Varying an antibody Fv against a BLUF domain protein

The target is a BLUF domain-containing protein from Alphaproteobacteria.

Target sequence: MLFRIIYSSRITRFLSRQELQELCHRASERNRRDNITGLFLCDGVRFLQAIEGEREVVEALMHRIGRDDRHTNISYAYRGFVTDREFPDWSMQEPFGPGDDPTIFVQKVGIDVQNVSNPHLQAQFIGFARLAASSKSRI

Starting Fv, numbered sequentially along each chain: VH: QITLKESGPTLVKPTQTLTLTCTFSGFSLSTSGVEVSWIRQPPGKALEWLASIFSFDHNLNNPSLKSRLTVTKDTSKNQVVLTMTNMDPVDTATYYCARTYYSGSDNLGLDIWGQGTLVTVSS VL: DIQMTQSPSSLSTSVGDRVTITCRASQDIDDDLAWYQQKPGKAPKLLIYAADNLQSGVASRFSGSGSGTDFTFTISSLQPEDVATYFCQQDYTEPSTFGQGTKLEIK

Predicted starting complex, target first:
Amino acid sequence: MLFRIIYSSRITRFLSRQELQELCHRASERNRRDNITGLFLCDGVRFLQAIEGEREVVEALMHRIGRDDRHTNISYAYRGFVTDREFPDWSMQEPFGPGDDPTIFVQKVGIDVQNVSNPHLQAQFIGFARLAASSKSRI
Amino acid sequence: QITLKESGPTLVKPTQTLTLTCTFSGFSLSTSGVEVSWIRQPPGKALEWLASIFSFDHNLNNPSLKSRLTVTKDTSKNQVVLTMTNMDPVDTATYYCARTYYSGSDNLGLDIWGQGTLVTVSS
Amino acid sequence: DIQMTQSPSSLSTSVGDRVTITCRASQDIDDDLAWYQQKPGKAPKLLIYAADNLQSGVASRFSGSGSGTDFTFTISSLQPEDVATYFCQQDYTEPSTFGQGTKLEIK
């Protein structure tokens, strides 16, 4: 049996591109070692992440995530046992910068979840991306 | 100033239920990156982690004791409560509550501890 | 569960000496290791977090190193007030676990 957590949260301070790249690098290395798969989205204001793997390892990672002071208002969208992984590895999508086409963020997330069989999980991640793109495109 | 203090009975009989309260000040469980943990130390032995609790719905119990442990909180009173059922003489220990905090990606460990309370389990 | 094995279990040495205590994890814990000092009748005091970071307000003679499974705690020049028991702790995965401790005494 595998375990999955999906949470959302609010970022507490500006995170530079360098900080996000470093976070991604460290998380990717640790998650590969721990056989954690998932998807981590950041739009500059919020996080949305799915993590899946062995229960004890996933719970330990969520423990570390809960301690991190770079975000607050952590809310579970899902926490429970699952039969199969939905993600082949662990990956992250960073916020798009000024001048970038926001619809590319939606396209990248669409690719990330294209093989997800759970329609609620897929819709949640695409919905996050669409909201992020809509907010920035209003200018 | 940040403080934690354990309160509750110091003597319980075998099979009874222990209830300990951790009262803290100078921080809140709603503060990002904060959790409160219960740890015990039998006389002359190593520390043993019992449970941890966050502001969001993520409570952790030591698997070896999970059927005996309940941890609850009252954020408005700055209190965390440990309940441990079916006490036995081997559970005689000093019980601590302590705070853990992350700064960015840095795990700060158990940076603030209560003074501890000795709980003796005997007939 | 991850077992934490400290060495030595006790140590008696002189003021000014360098003290080295090791901690070995039964599996890779990255750098999620902390070192604590505990004096009799007192709660533990955090000295080192994340393997090698000195806690604020802790004397610079204390240091830590290591990653993965093998970790070292060092007192560069032992002082009389350093008489205590020292523990390592992993917090990489639950249950969080502690070493059995190293009792440090002065001759």
């Amino acid at each position: 049996m595998l375990f999955r957590i999906i949470y959302s949260s609010r970022i507490t301070r500006f995170l530079s591109r360098q900080e996000l790249q470093e976070l991604c690098h460290r998380a990717s290395e640790r998650n590969r070692r721990d056989n954690i798969t998932g998807l981590f989205l950041c739009d500059g204001v919020r996080f949305l992440q799915a993590i899946e793997g062995e229960r004890e390892v996933v719970e330990a990672l969520m423990h570390r995530i809960g301690r991190d002071d770079r975000h607050t208002n952590i809310s579970y969208a899902y926490r429970g046992f699952v039969t199969d992984r939905e993600f082949p590895d662990w990956s992250m999508q960073e916020p798009f910068g000024p001048g970038d086409d926001p619809t590319i963020f939606v396209q990248k997330v669409g690719i990330d979840v294209q093989n997800v069989s759970n329609p609620h999980l897929q819709a949640q991640f695409i919905g996050f991306a669409r909201l992020a793109a809509s907010s920035k495109s209003r200018i | 100033q940040i403080t934690l203090k354990e309160s509750g009975p110091t003597l319980v009989k075998p099979t009874q239920t222990l209830t300990l309260t951790c009262t803290f000040s100078g921080f809140s469980l709603s503060t990002s990156g904060v959790e409160v943990s219960w740890i015990r130390q039998p006389p002359g032995k190593a520390l043993e982690w019992l449970a941890s609790i966050f502001s969001f719905d993520h409570n952790l119990n030591n698997p070896s004791l999970k059927s005996r442990l309940t941890v609850t909180k009252d954020t408005s009173k700055n209190q965390v409560v440990l309940t441990m059922t079916n006490m036995d003489p081997v559970d005689t220990a000093t019980y601590y509550c302590a705070r853990t905090y992350y700064s960015g990606s840095d795990n700060l460990g158990l940076d603030i501890w209560g003074q501890g309370t000795l709980v003796t389990v005997s007939s | 569960d991850i077992q934490m094995t400290q060495s030595p279990s006790s140590l008696s040495t002189s003021v000014g000496d360098r003290v080295t205590i090791t901690c070995r994890a039964s599996q890779d814990i990255d750098d999620d290791l902390a070192w604590y000092q505990q004096k009799p009748g007192k709660a533990p005091k955090l000295l080192i977090y994340a393997a090698d970071n000195l806690q604020s307000g802790v004397a610079s003679r204390f240091s830590g190193s290591g990653s993965g499974t093998d970790f070292t705690f060092t007192i560069s020049s032992l002082q009389p007030e350093d008489v205590a028991t020292y523990f390592c702790q992993q917090d990489y995965t639950e249950p969080s676990t502690f070493g059995q401790g190293t009792k440090l005494e002065i001759k």

All structures and binding changes described here are computed predictions, not laboratory measurements.

Step 1. Heavy E35G removes a glutamate that forms a salt bridge with target Arg67 and a hydrogen bond with target His63. The variant is predicted to bind worse, so the starting Fv remains the parent sequence. No reliable pose emerges, but glycine cannot supply those interactions, and in this background nothing seems to make up for them.

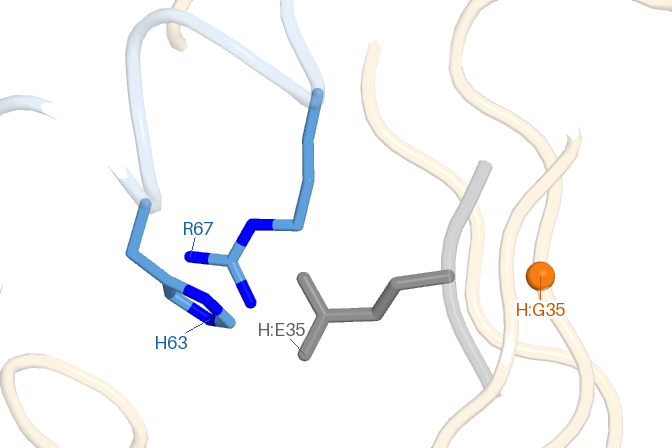
Heavy E35G, with the old residue in gray, the new one in orange, and target His63 and Arg67 in blue. Here and below, any dashes link polar atoms that lie close in one sampled model; the text counts only contacts that most of the models share.

Step 2. Heavy S32R puts arginine in place of a small CDR-H1 serine resting against target Thr72. Predicted binding is far worse, and the mutation is dropped. The complex cannot be modelled with confidence, though a long, charged side chain may simply be too large here.

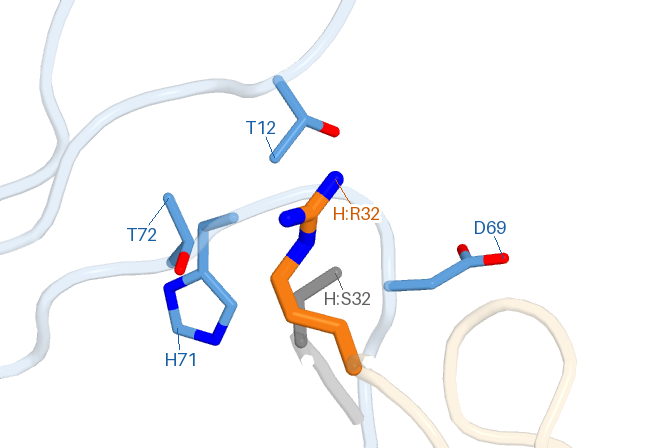
Heavy S32R beside target Thr12, Asp69, His71 and Thr72.

Step 3. Heavy F56I, T100D and S103R arrive with light D30E. In the parent sequence, heavy Phe56 lies against target Met62, Gly66, Ile74 and Tyr76, heavy Thr100 meets target Arg67, heavy Ser103 grazes target Asp69, and light Asp30 pairs with target Arg30. The combination is predicted to bind worse and is set aside. Its geometry is uncertain. Taking an aromatic ring off a largely hydrophobic patch is a plausible cost, but any of the mutations could contribute.

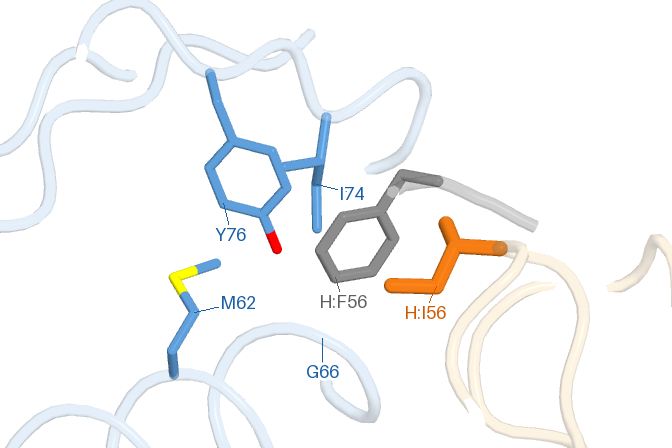
Heavy F56I among target Met62, Gly66, Ile74 and Tyr76.

Step 4. Heavy Y102V and G104L alter CDR-H3, where the tyrosine leans on target Arg64 and Arg67 and the glycine backbone hydrogen-bonds to target Asp69. This pair is predicted to bind far worse, leaving the parent sequence unchanged. There is no dependable structure, but valine may lack the tyrosine's reach, and leucine may crowd or stiffen the loop.

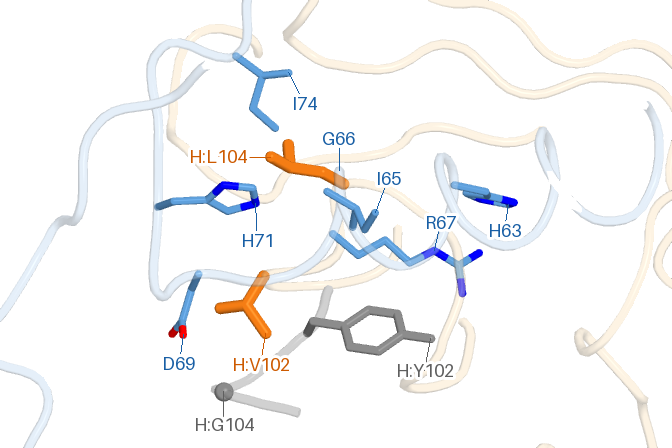
Heavy G104L and Y102V, overlaid on the parent's pose near target Gly66, Arg67, Asp69 and His71.

Step 5. Heavy H58Y is paired with light E94R. The histidine touches target Met62 and hydrogen-bonds to target Tyr76, while the glutamate only brushes target Glu59 and Ala60. The prediction is for worse binding, and neither mutation is kept. With the pose unresolved, the suspects are tyrosine's extra bulk and a new positive charge near an arginine-rich target helix.

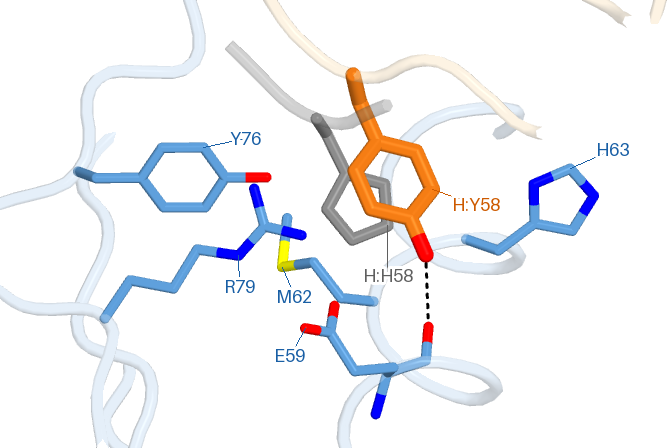
Heavy H58Y with target Glu59, Met62, His63 and Tyr76.

Step 6. Heavy S52T adds a methyl group to a CDR-H2 serine that just reaches target His63. The variant is predicted to bind far worse and is discarded. So faint a contact does not explain the size of the loss, and no trustworthy pose is available. Branching next to the backbone might disturb the loop.

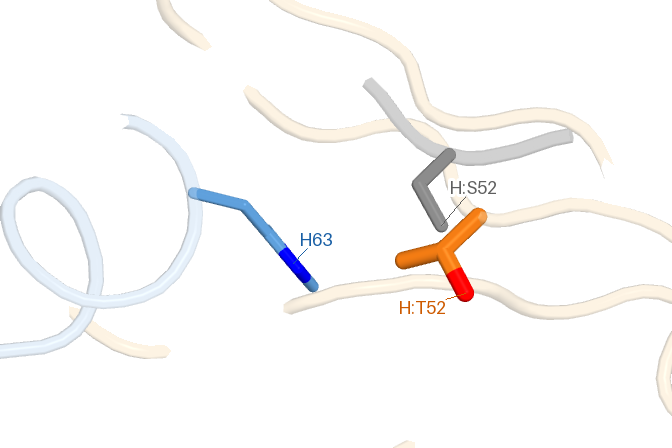
Heavy S52T next to target His63.

Step 7. Heavy S32P and light S96P each replace serine with proline. Heavy Ser32 sits against target Thr72, whereas light Ser96 has no lasting contact with the target. Together they are predicted to bind better, and this becomes the parent sequence. Heavy Pro32 touches target Thr12 and Asp69 as well as Thr72, light Pro96 still makes no stable contact, and light Asp30 loses its salt bridge to target Arg30. A compact ring may fit CDR-H1 where arginine did not, although either proline could help by steadying its loop.

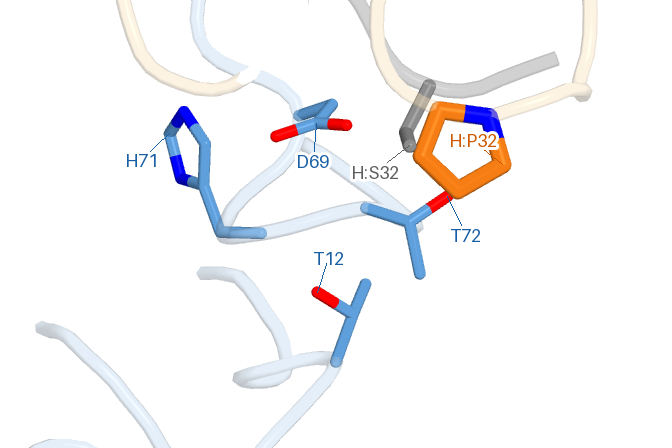
Heavy S32P with target Thr12, Asp69, His71 and Thr72.

Step 8. Heavy S52N returns to the serine at the edge of target His63. Predicted binding is better, so asparagine joins the parent sequence. Its own contact stays marginal, but its neighbours rearrange. Heavy His58 trades a hydrogen bond to the backbone of target Glu59 for one to target His63, while heavy Glu35 lets go of that histidine. The benefit is probably indirect, and asparagine, like serine, lacks threonine's branch next to the backbone.

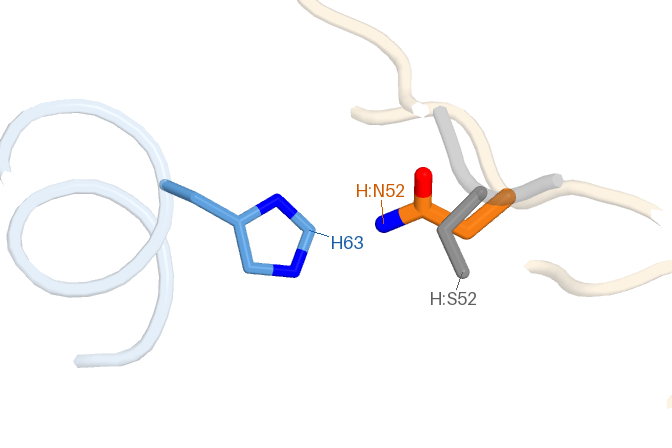
Heavy S52N next to target His63.

Step 9. Heavy S30T, P32Y, F54D and F56W come together. The heavy Ser30 backbone hydrogen-bonds to target Thr72, and heavy Pro32 touches target Thr12, Asp69 and Thr72. Heavy Phe54 covers target His63, Gly66 and Arg67, and heavy Phe56 occupies its hydrophobic patch. The result is predicted to bind far worse and is not retained. No clear pose results. The larger rings may crowd the interface, and aspartate gives up a broad nonpolar surface, but these effects cannot be separated.

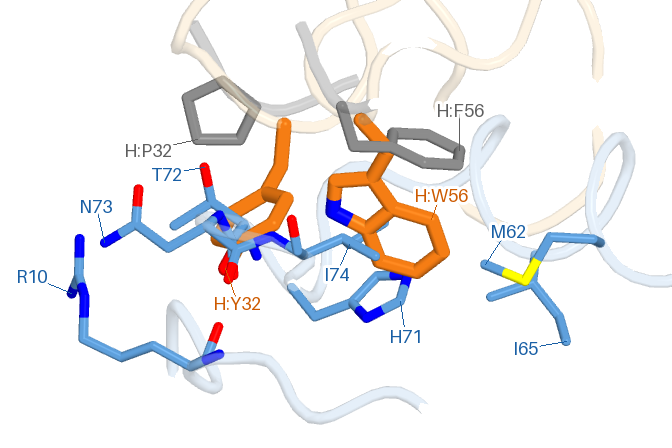
Heavy F56W and P32Y, overlaid on the parent's pose near target Met62, His71, Thr72 and Ile74.

Step 10. The mutations are heavy F56K, Y101H, Y102R and G104E. Heavy Phe56 lies on the patch around target Ile74, heavy Tyr101 and the Gly104 backbone hydrogen-bond to target Asp69, and heavy Tyr102 does so to target Arg67. Binding is predicted to be far worse, and the parent sequence stands. The new contacts are uncertain, but lysine on a hydrophobic patch and glutamate beside target Asp69 both look unfavorable, as does arginine facing target Arg67.

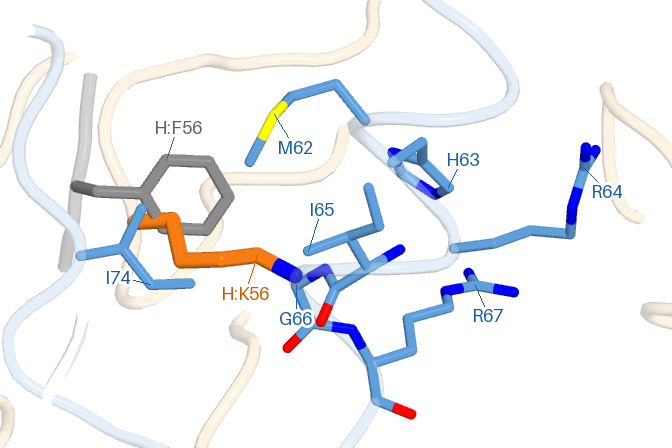
Heavy F56K, overlaid on the parent's pose near target Met62, His63, Gly66 and Ile74.

Step 11. Heavy E35G, N52S, H58S and Y101R are combined. At this point heavy Glu35 forms a salt bridge with target Arg67, and heavy Asn52 skims target His63. Heavy His58 touches target Glu59 and Met62 and hydrogen-bonds to His63, while heavy Tyr101 hydrogen-bonds to target Asp69. The variant is predicted to bind better and becomes the parent sequence. Heavy Ser58 keeps the bond to target His63, heavy Ser52 stays peripheral, and heavy Gly35 and Arg101 make no persistent contact. CDR-H1 releases target Thr12 and Thr72, but heavy Asp106 gains a salt bridge to target Arg26 and light Tyr92 engages target Arg30. This redistribution may offset the loss of heavy Glu35, which was costly in step 1, though no single mutation can take the credit.

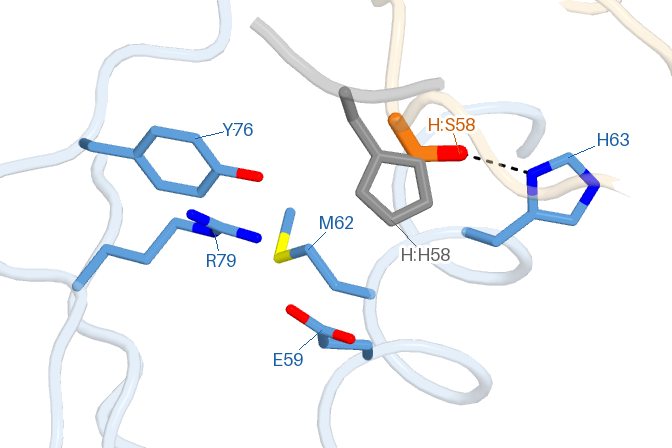
Heavy H58S with target Glu59, Met62, His63 and Tyr76.

Step 12. Heavy F56H and G104A change the ring lying on target Met62, Gly66, Ile74 and Tyr76 and the glycine whose backbone bonds to target Asp69. The pair is predicted to bind worse and is dropped. Heavy His56 retains only target Ile74, while heavy Ala104 preserves the backbone bond and reaches target Arg70. Poorer coverage by the smaller, more polar ring seems the likelier cause.

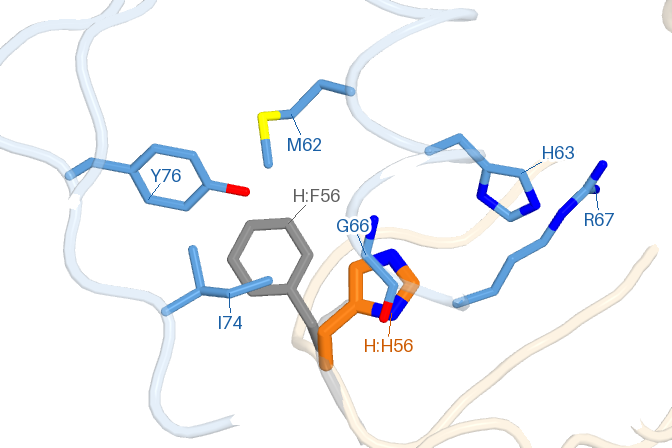
Heavy F56H among target Met62, Gly66, Ile74 and Tyr76.

Step 13. Heavy G33E adds an acidic side chain where glycine lightly touches target Arg67 and Asp69. Far worse binding is predicted, so glycine stays. No convincing pose is found. Glutamate may lack room here, or be repelled by target Asp69.

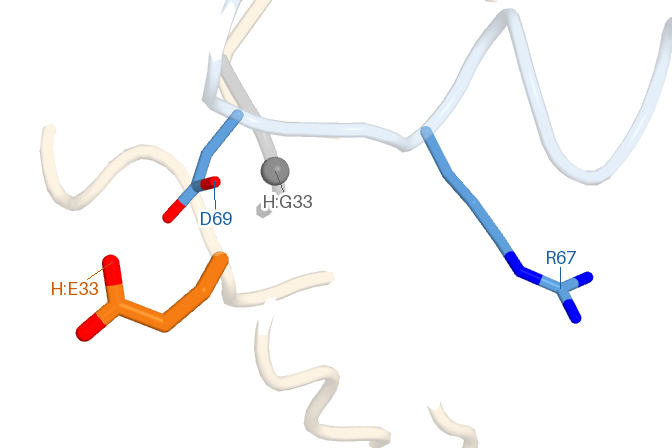
Heavy G33E near target Arg67 and Asp69.

Step 14. Heavy D106E lengthens the acid paired with target Arg26 by one carbon. Predicted binding is about the same, and the parent sequence is kept. Heavy Glu106 holds no steady contact, which suggests that this salt bridge contributes little by itself.

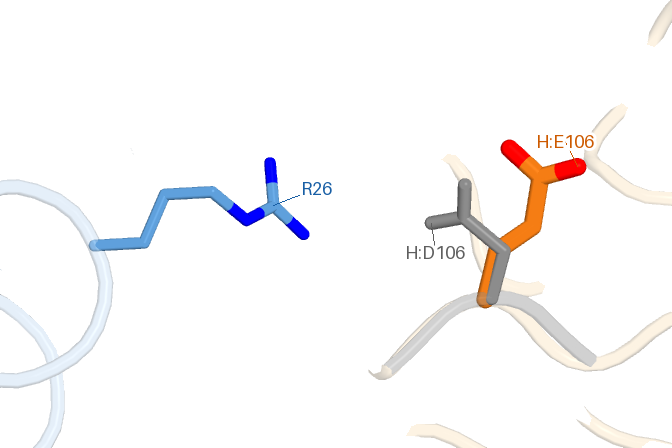
Heavy D106E near target Arg26.

Step 15. Heavy S58Y and N107S accompany light T93V and E94F. Heavy Ser58 hydrogen-bonds to target His63, heavy Asn107 has no regular target partner, light Thr93 grazes target Arg30, and light Glu94 forms salt bridges with target Arg64 and Arg67. This variant is predicted to bind far worse and is set aside. The pose moves, with heavy Tyr58 bonding to target His63 and touching Gly66, and light Phe94 resting on target His63. Heavy Ser107 and light Val93 make little or no contact. Despite new polar contacts elsewhere, heavy Phe54 leaves target His63 and Arg67, and heavy Phe56 leaves target Met62. The lost salt bridges and aromatic packing probably outweigh the gains.

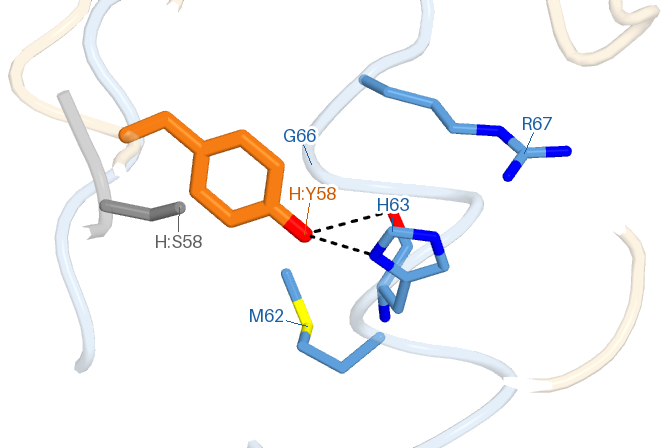
Heavy S58Y near target Met62, His63, Gly66 and Arg67, with the parent overlaid on the new pose.

Step 16. Heavy G33S is paired with light Y92L. The glycine just meets target Arg67 and Asp69, while the tyrosine lies along target Arg30, bonds to it through the backbone, and hydrogen-bonds to target Arg33. Predicted binding is far worse, and neither mutation is kept. Light Leu92 still touches target Arg30 but loses the hydrogen bonds. Heavy Ser33 now contacts target Asp69 in place of heavy Pro32. Heavy Phe54 loses target His63 and light Glu94 loses target Arg67, although light Asp30 gains a salt bridge to target Arg33. Either mutation could be unsettling the wider interface.

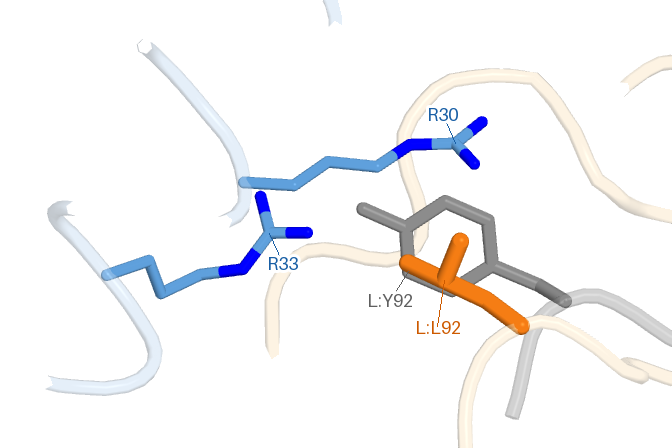
Light Y92L beside target Arg30 and Arg33.

The best design is the one from step 11, which is predicted to bind far better than the start. It carries heavy S32P, E35G, H58S and Y101R plus light S96P, and its interface is modelled with confidence.

Final sequence: VH: QITLKESGPTLVKPTQTLTLTCTFSGFSLSTPGVGVSWIRQPPGKALEWLASIFSFDSNLNNPSLKSRLTVTKDTSKNQVVLTMTNMDPVDTATYYCARTRYSGSDNLGLDIWGQGTLVTVSS VL: DIQMTQSPSSLSTSVGDRVTITCRASQDIDDDLAWYQQKPGKAPKLLIYAADNLQSGVASRFSGSGSGTDFTFTISSLQPEDVATYFCQQDYTEPPTFGQGTKLEIK

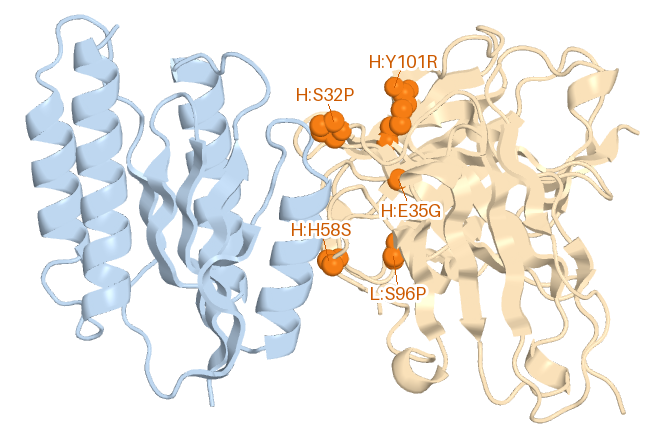
The whole final complex, with the target in pale blue, the binder in pale orange, and side chains that differ from the start as orange spheres.

Against this target, the predictions favor an aromatic core with polar partners around it. Heavy Phe56 covers target Met62, Gly66, Ile74 and Tyr76, while heavy Phe54, Leu60 and Tyr102 together enclose target His63 and Arg67. A small hydrogen-bonding residue at heavy 58 suits target His63, and the heavy Gly104 backbone and a compact proline at heavy 32 meet target Asp69. The target's arginines take acidic or hydrogen-bonding partners: light Glu94 for Arg64 and Arg67, light Tyr92 for Arg30 and Arg33, and heavy Ser105 and Asp106 for Arg26, though that last salt bridge looks dispensable.

The clearest things to avoid, each tested alone, are arginine at heavy 32, glutamate at heavy 33 and threonine at heavy 52. Combined mutations also argue, less directly, against replacing the core aromatics, putting tyrosine at heavy 58, enlarging heavy Gly104, or giving up light Tyr92 or Glu94. Whether heavy Glu35 can go appears to depend on the surrounding sequence, so each contact is best judged together with its neighbours.